The target was the signal recognition particle 19 kDa protein from a Candidatus Bathyarchaeota archaeon.

Target sequence: MGLKRPNRQIIWPSNIDSTKTRLQGRKIPLPRAIRQPSLKEVVEAARALELDPQPTEKAAKPGTTWDKTGYIEIKKTGSKIQTLKGIAGEVAKIRQRQIPPPPIQAKKR

Starting nanobody, with residues numbered consecutively along the chain: EVQLVESGGGVVQPGGSLRLSCVASRIIDDDSTFAWYRQTPGNQRDWLATIINPTAINYADSVKGRFTVSRDNAKNTVYLQMNSLRPEDTALYYCRDHHYDYWGQGTLVTVSS

A model of the two together, with the target as the first chain:
Amino acid sequence: MGLKRPNRQIIWPSNIDSTKTRLQGRKIPLPRAIRQPSLKEVVEAARALELDPQPTEKAAKPGTTWDKTGYIEIKKTGSKIQTLKGIAGEVAKIRQRQIPPPPIQAKKR
Amino acid sequence: EVQLVESGGGVVQPGGSLRLSCVASRIIDDDSTFAWYRQTPGNQRDWLATIINPTAINYADSVKGRFTVSRDNAKNTVYLQMNSLRPEDTALYYCRDHHYDYWGQGTLVTVSS
């Protein structure tokens, strides 16, 4: 039986990586995936989503022992695929440093 | 110009239910992430739940099973359904637009006899 707790799940950067095939670990469609996401970006995205990430650096996914990307353990929030889509979307936002629409006079309230 | 307006707070007895609403002044879609927080007197603001997308919702352990987040994109509204309320749920409740880092003004929930 795996070491995972019932309320936690393991996420690898390859799970959202557009340069990986599904056999190599990608679990979301290519249009939603991120090109070569780093572990740091995945951690930052998961933390922003309050998923309580616990990273393990330099670990390799079974079957790709040369690719020591690390992984994170996060809270379960529903379907793994939908959670991965959320993480990928957040990584995309981290990479896109656009000026948000200004909140006209918002701080004066 | 982006605003969030919480509503639905009030006084309710222990064991009761209340539904909070958070109306955004922008169009929201399935990729819009919102969160609910509360602040009790004398304490820091506590995270309660984040709706990442319609089917990925992350709850704090203290409210899991009692609170449910949902949304209606056509109405630009996010909801917090609170059931089995307890006196310790008394707080000022806020929603937050995660993408633009905007907060609402809060709505007060009081759970007492």

All structures and binding effects described here were predicted by computation, and none was measured in the laboratory.

Round 1 introduced p.Asn53Asp into the nanobody's CDR2 and gave a poorer predicted binder. The mutation exchanged a neutral amide for a negative charge of nearly the same shape. Neither the variant nor the starting design could be placed reliably on the target, so no contact explained the difference. The starting design remained the baseline.

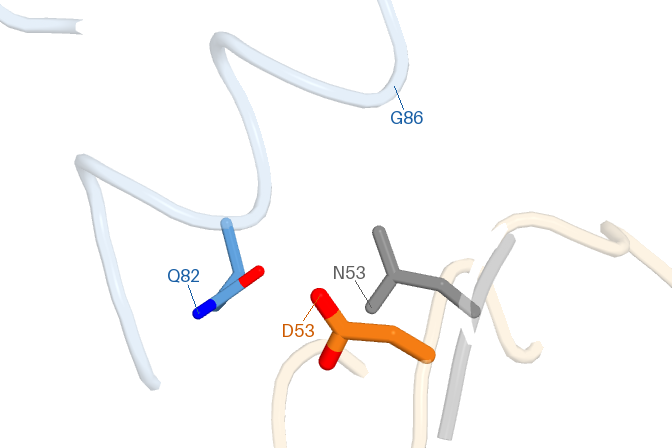
Close-up of p.Asn53Asp with target Gln82 and Gly86, showing the old side chain in gray, the new one in orange and target residues in blue. Here and below, any dashes link polar atoms that lie close in one sampled model; the description keeps to bonds found in a majority of the models.

In round 2, p.Asp31Gln + p.Ala56Tyr was predicted to impair binding. The pair removed a charge from CDR1 and put a large ring into CDR2. The binding mode stayed uncertain, and with nothing to separate the two effects, both mutations were dropped.

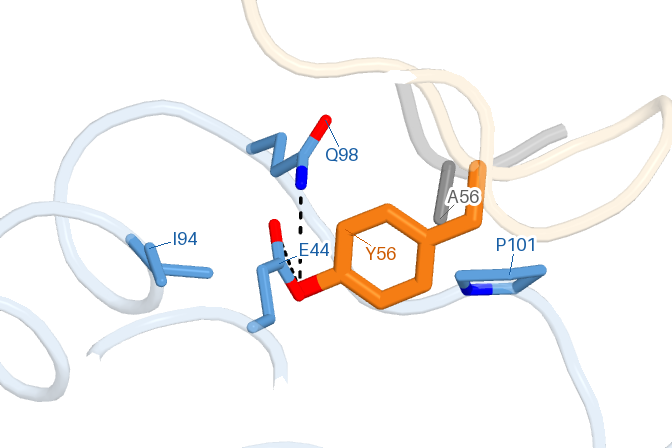
Close-up of p.Ala56Tyr with target Glu44, Ile94, Gln98 and Pro101, the old binder laid onto the new pose.

Round 3 tested p.His99Asn in CDR3, and the variant was more likely to bind, by the model. The nanobody now settled into a defined pose, with Asn99 just grazing Lys93 on a target helix. So faint a contact hardly accounted for the gain, though the smaller side chain may have helped the loop sit against the target. This design became the baseline.

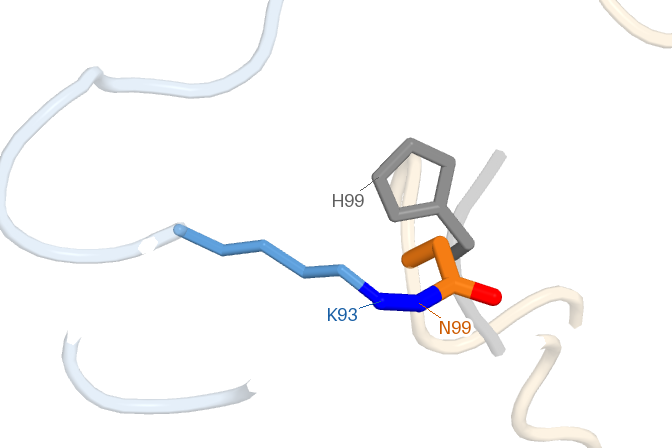
Close-up of p.His99Asn with target Lys93.

For p.Ile27Leu in round 4, the predicted effect was negative. Neither side chain at this CDR1 position kept consistent contact with the target, yet the pose moved. Binder Tyr37 gained a hydrogen bond to target Glu50, while binder Asn53 lost its bond to the target's Gln82 backbone, and binder Asn58 lost those to target Lys75 and the Leu49 backbone. The cost was presumably indirect, through loop shape, and Ile27 was kept.

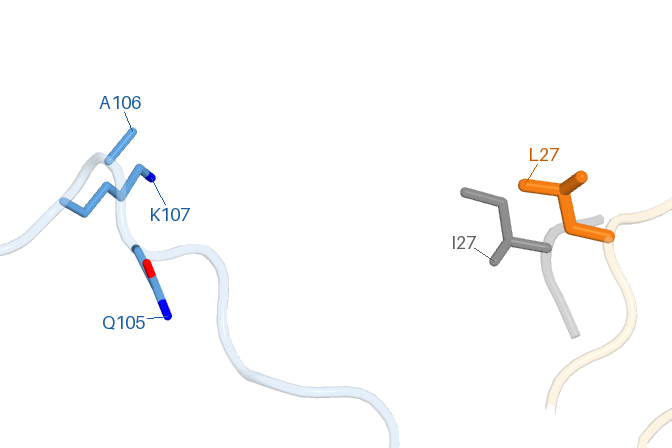
Close-up of p.Ile27Leu with target Gln105, Ala106 and Lys107.

Round 5 made p.Asn53Gly, which was predicted to improve binding greatly. The binder's Asn53 had hydrogen-bonded to the backbone of Gln82, in a target helix, whereas glycine only brushed that residue. Giving up a hydrogen bond was evidently affordable. Removing the side chain may have relieved crowding against the helix, or allowed a backbone turn that other residues find strained. Gly53 joined Asn99 in the baseline.

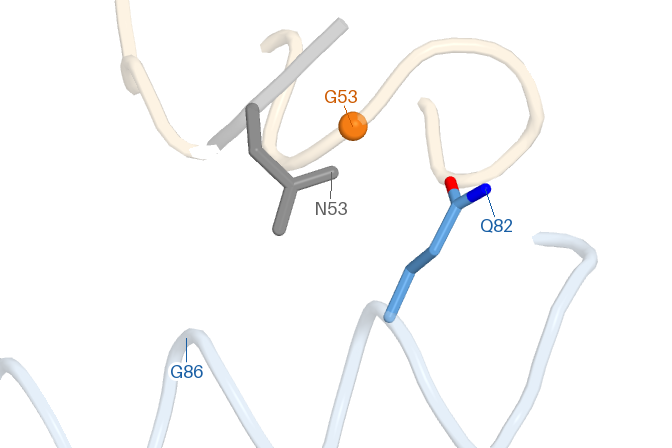
Close-up of p.Asn53Gly with target Gln82 and Gly86.

Next door, p.Pro54His in round 6 made the nanobody less likely to bind, by the model. Proline had rested against target Gln82. Histidine formed a backbone hydrogen bond to it instead, and binder Ile52 gained packing against target Leu49. Those additions did not compensate, perhaps because the proline ring both fitted the surface and held the CDR2 turn in shape. Pro54 stayed.

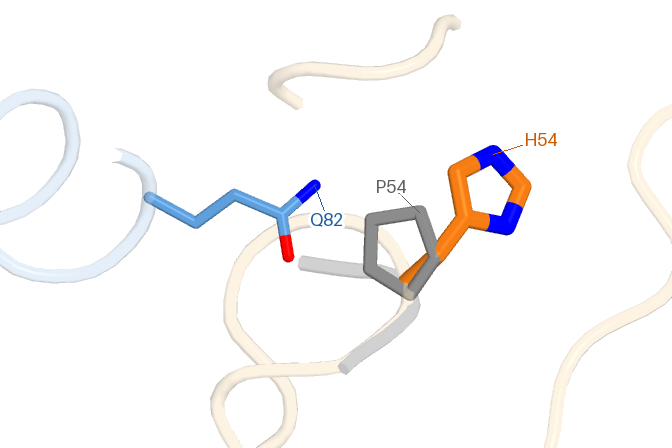
Close-up of p.Pro54His with target Gln82.

In round 7, p.Thr50Asp was predicted to be severely damaging. The binder's Thr50, in CDR2, had made only glancing contact with target Leu49, but with aspartate the model could no longer place the nanobody reliably. A carboxylate beside that leucine and the target's acidic Glu50 would plausibly suffer both poor solvation and repulsion. The baseline was unchanged.

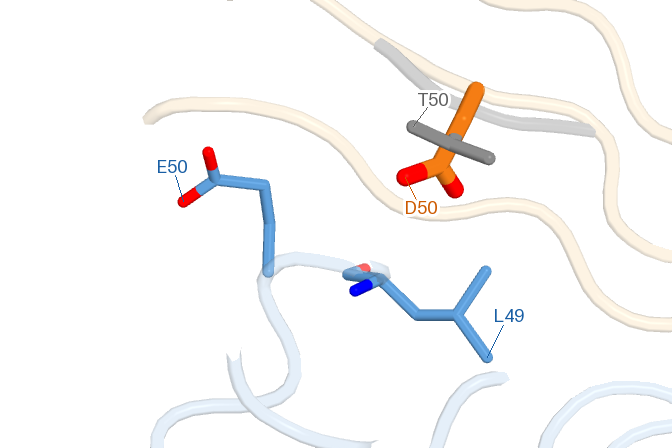
Close-up of p.Thr50Asp with target Leu49 and Glu50, the variant laid onto the earlier design's pose.

Round 8 combined p.Pro54Ser + p.Asn58Gly and yielded a poorer predicted binder. Serine replaced proline's packing against target Gln82 with backbone and side-chain hydrogen bonds. Asn58 had bonded to the target's Lys75 and Glu50 backbone and lain against its Lys75 and Thr77; glycine kept only a faint touch on Thr77.

Elsewhere, binder Trp47 met target Lys75, binder Thr50 and His98 bonded to the target backbone at Leu49 and Ala48, respectively, and binder Arg96 moved away from the similarly charged target Lys93. Lost packing or a looser CDR2 may have outweighed all this, but neither mutation could be singled out, and neither was kept.

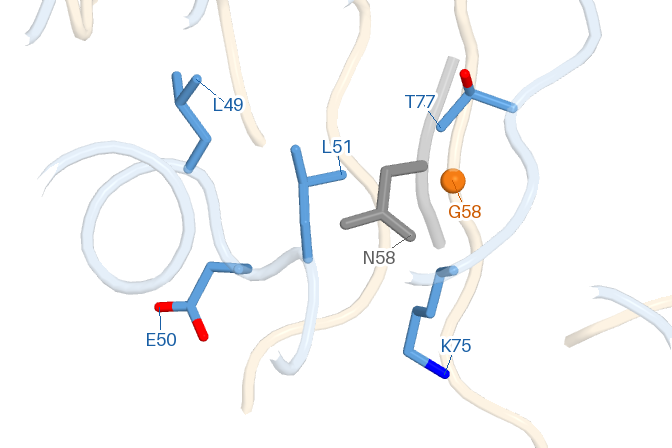
Close-up of p.Asn58Gly with target Leu49, Glu50, Leu51, Lys75 and Thr77.

The CDR2 pair in round 9, p.Ile57Arg + p.Asn58Val, was predicted to be advantageous. Arginine preserved the main-chain hydrogen bond that isoleucine had made with Thr77 in a target loop. Valine gave up asparagine's hydrogen bonds and nestled against target Leu51 and Lys75, while binder Ala56 eased away from target Gln82. A leucine and the aliphatic stem of a lysine make a reasonable seat for valine, although arginine could equally have contributed. Both mutations entered the baseline.

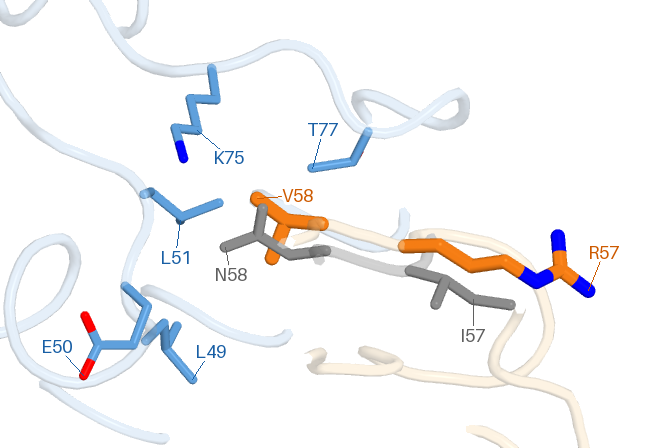
Close-up of p.Ile57Arg + p.Asn58Val with target Leu49, Glu50, Leu51, Lys75 and Thr77.

With p.Gly53Glu + p.Val58Ile in round 10, the predicted effect was strongly negative. The pose became uncertain, leaving no dependable counterpart to Gly53's light contact with target Gln82 or Val58's fit against target Leu51 and Lys75. A long acidic side chain at binder position 53 was the natural suspect, given the benefit of glycine there, but isoleucine's extra carbon may also have mattered. Both were discarded.

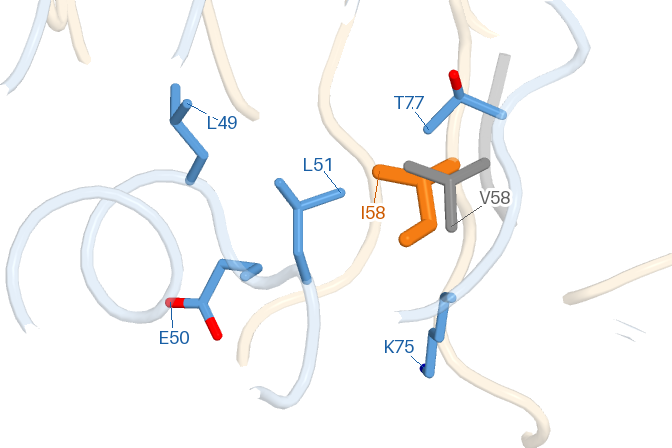
Close-up of p.Val58Ile with target Leu49, Glu50, Leu51, Lys75 and Thr77.

Round 11 tried p.Ala56Thr, giving a much poorer predicted binder. This CDR2 alanine had sat lightly among target Thr77, Ser79, Gln82 and Thr83. Threonine pressed against Thr77 and Gln82 and hydrogen-bonded to Gln82 through both backbone and side chain. Meanwhile, binder Arg57 lost its main-chain bond to target Thr77, and binder Ile52 came off target Leu51. The branched side chain probably wedged the loop out of position. Ala56 was retained.

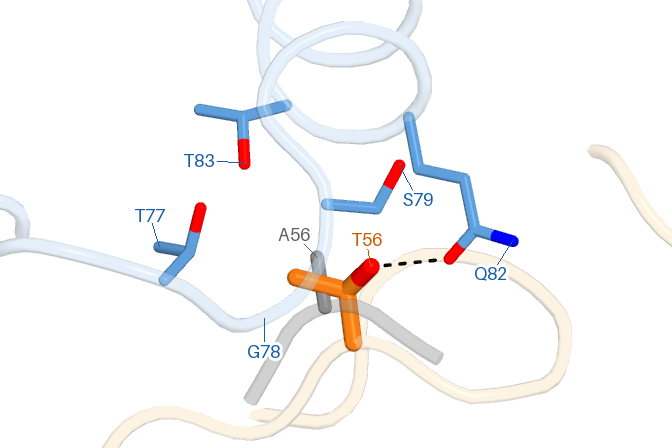
Close-up of p.Ala56Thr with target Thr77, Gly78, Ser79, Gln82 and Thr83.

In round 12, p.Ile52Leu + p.Asn99Glu was predicted to impair binding. In CDR2, leucine kept isoleucine's contact with target Leu49 but exchanged Leu51 for Thr77. Glu99 only skimmed target Lys93, as asparagine had, and formed no salt bridge. Binder Tyr37 bonded to target Glu50, binder Ala56 leaned on target Gln82, and binder Arg96 drew away from target Lys93. The altered hydrophobic fit was one possible cause, but it was not isolated, and the baseline stood.

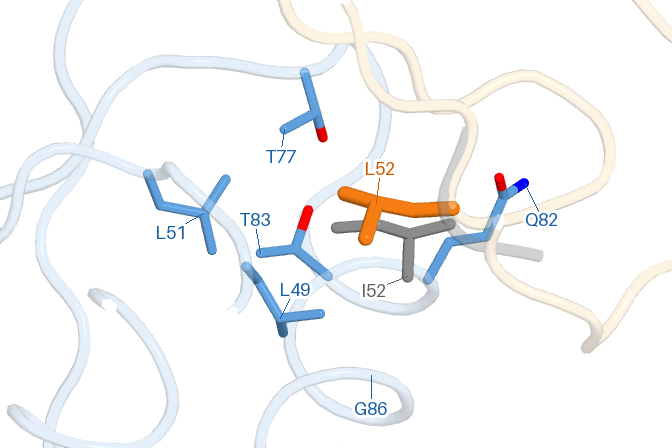
Close-up of p.Ile52Leu with target Leu49, Leu51, Thr77, Gln82, Thr83 and Gly86.

Round 13 brought p.Thr50Tyr, which was predicted to be tolerated, with little change in binding. Where threonine had scarcely reached target Leu49, tyrosine lay against the target's Leu49 and Glu50 and hydrogen-bonded to its Ala48 backbone. In exchange, binder Ile52 and His98 lost their packing with target Leu51 and Ala48, respectively. Room for a ring suggested that aspartate's problem here had been charge rather than size. Thr50 stayed in the baseline.

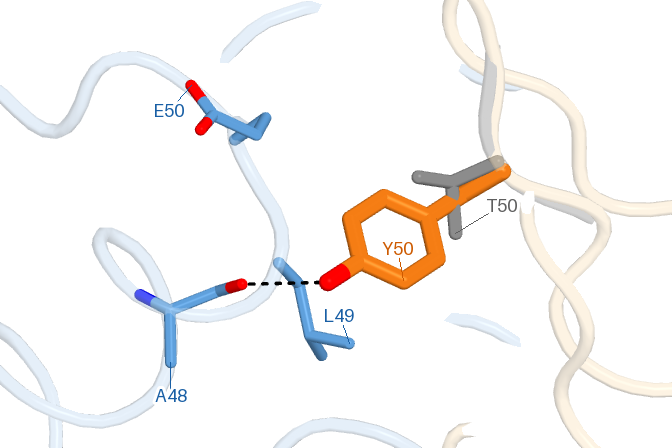
Close-up of p.Thr50Tyr with target Ala48, Leu49 and Glu50.

Round 14 paired p.Asp31Phe + p.Thr50Asp, and the nanobody was far less likely to bind, by the model. Phenylalanine removed the charge behind binder Asp31's salt bridge with target Arg32, aspartate again replaced the threonine near target Leu49, and no reliable pose emerged. Since p.Thr50Asp alone had done comparable harm, the result said little about phenylalanine. Neither was adopted.

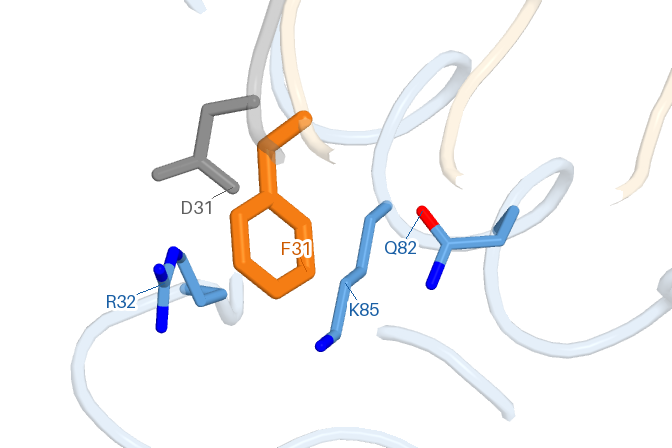
Close-up of p.Asp31Phe with target Arg32, Gln82 and Lys85, the variant laid onto the earlier design's pose.

For p.Tyr59Asp in round 15, the predicted effect was about neutral. Both residues hydrogen-bonded through their backbone to Lys75 on a target strand, which probably explains why such different side chains served equally well at this CDR2 position. Binder Arg96 moved away from target Lys93, and binder His98 lost its packing against target Glu90. With no net gain, Tyr59 was kept.

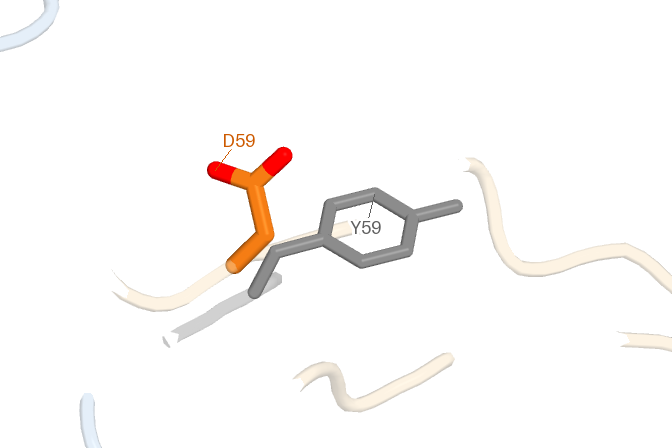
Close-up of p.Tyr59Asp, with no target residue near enough to be drawn.

In round 16, p.Asp31Tyr + p.His98Asp was predicted to be highly damaging. The pose became unreliable, and both mutations were dropped. Besides giving up the Asp31 salt bridge to target Arg32, the pair removed a well-connected CDR3 residue. His98 had lain against target Ala48, Leu49 and Glu90, hydrogen-bonded to Glu90, and reached target Lys93 with a backbone hydrogen bond. Aspartate would be expected to fill that site poorly and repel Glu90, though this round alone could not apportion the loss.

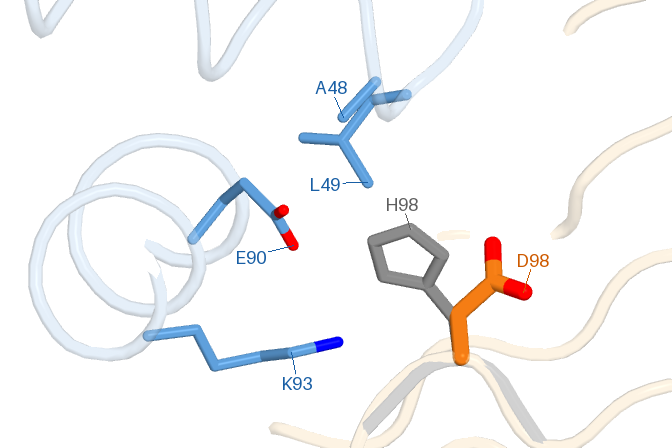
Close-up of p.His98Asp with target Ala48, Leu49, Glu90 and Lys93, the variant laid onto the earlier design's pose.

Round 17 introduced p.Asp30Tyr + p.Tyr59Glu, producing a poorer predicted binder. In CDR1, tyrosine grazed target Gln82 just as aspartate had. Glu59 lost the backbone hydrogen bond to target Lys75, and binder Ile52 slipped off target Leu51. Because aspartate had been tolerated at binder position 59, negative charge alone was an unlikely explanation; either mutation might have nudged CDR2. The baseline remained.

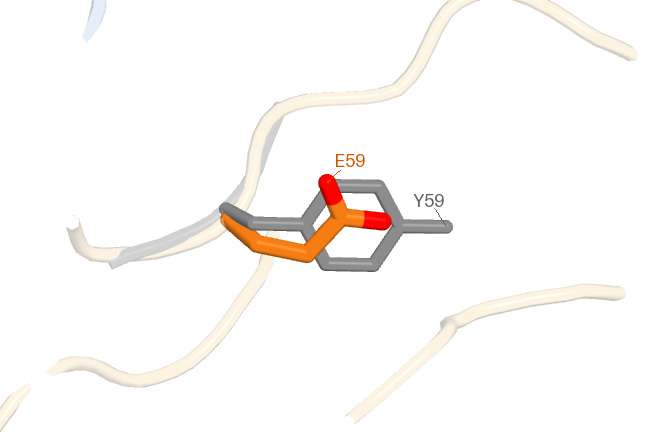
Close-up of p.Tyr59Glu, with no target residue near enough to be drawn.

In round 18, p.Arg57Ile + p.Asn99Pro was predicted to impair binding substantially. Ile57 kept the main-chain bond to target Thr77, and Pro99 stayed in marginal contact with target Lys93. Binder Ile52 and Ala56 gained packing with target Thr83 and Gln82, respectively, but binder Tyr59 lost its backbone bond to target Lys75. Proline may have distorted CDR3, or arginine may have mattered more than its contacts suggested. Both mutations were set aside.

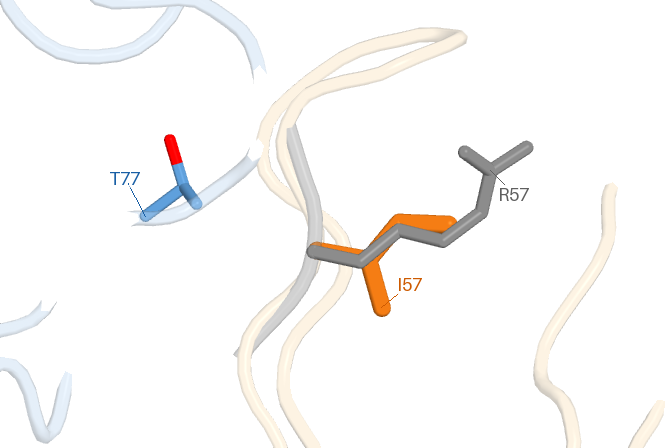
Close-up of p.Arg57Ile with target Thr77.

Round 19 tested p.Asp31Tyr alone, and predicted binding was essentially unchanged. The salt bridge to target Arg32 gave way to a ring lying against target Arg32 and Lys85, apparently an even trade. This pointed to p.His98Asp as the main source of the damage in round 16. Asp31 remained in the baseline.

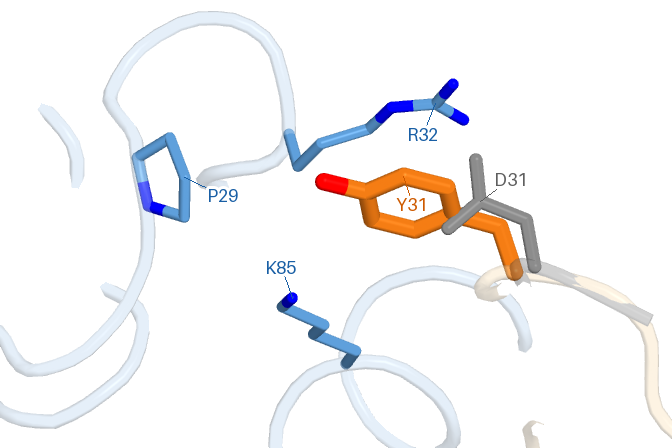
Close-up of p.Asp31Tyr with target Pro29, Arg32 and Lys85.

The best design overall therefore carried p.Asn53Gly + p.Ile57Arg + p.Asn58Val + p.His99Asn. It was a far better predicted binder than the starting nanobody and had a confidently modelled interface.

Final sequence: EVQLVESGGGVVQPGGSLRLSCVASRIIDDDSTFAWYRQTPGNQRDWLATIIGPTARVYADSVKGRFTVSRDNAKNTVYLQMNSLRPEDTALYYCRDHNYDYWGQGTLVTVSS

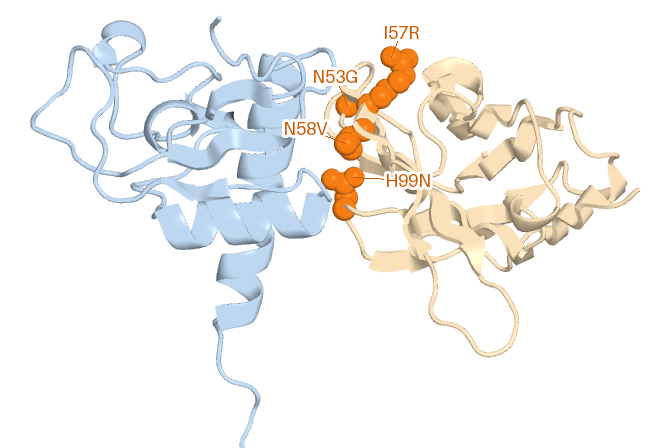
The whole final complex, with the target in pale blue, the binder in pale orange and the side chains that differ from the start as orange spheres.

Taken together, the predictions favored a binder that engaged this target mainly through CDR2 and CDR3. In CDR2, that meant compact hydrophobic side chains, with Ile52 against target Leu49 and Leu51 and Val58 against target Leu51 and Lys75. Backbone hydrogen bonds from binder Arg57 and Tyr59 held target Thr77 and Lys75, and the side chain at 59 had some latitude. Near target Gln82, the preference was for the binder's Gly53, the rigid Pro54 and the small Ala56.

In CDR3, the model favored His98, whose ring could both cover target Ala48 and Leu49 and hydrogen-bond to target Glu90, followed by the small, neutral Asn99. Binder Asp101 formed a salt bridge with target Lys93, and framework Trp47 rested against target Glu50, though neither was varied. Binder Arg96 remained near the positive charge of target Lys93, but no variant that separated them was a better predicted binder. Binder position 31 accepted either an acid or an aromatic ring against target Arg32.

The predictions argued against acidic residues at binder positions 50 and 53, and probably 98, against added bulk at 56, and against replacing Pro54. They also gave little reason to chase extra hydrogen bonds at the expense of CDR2's fit.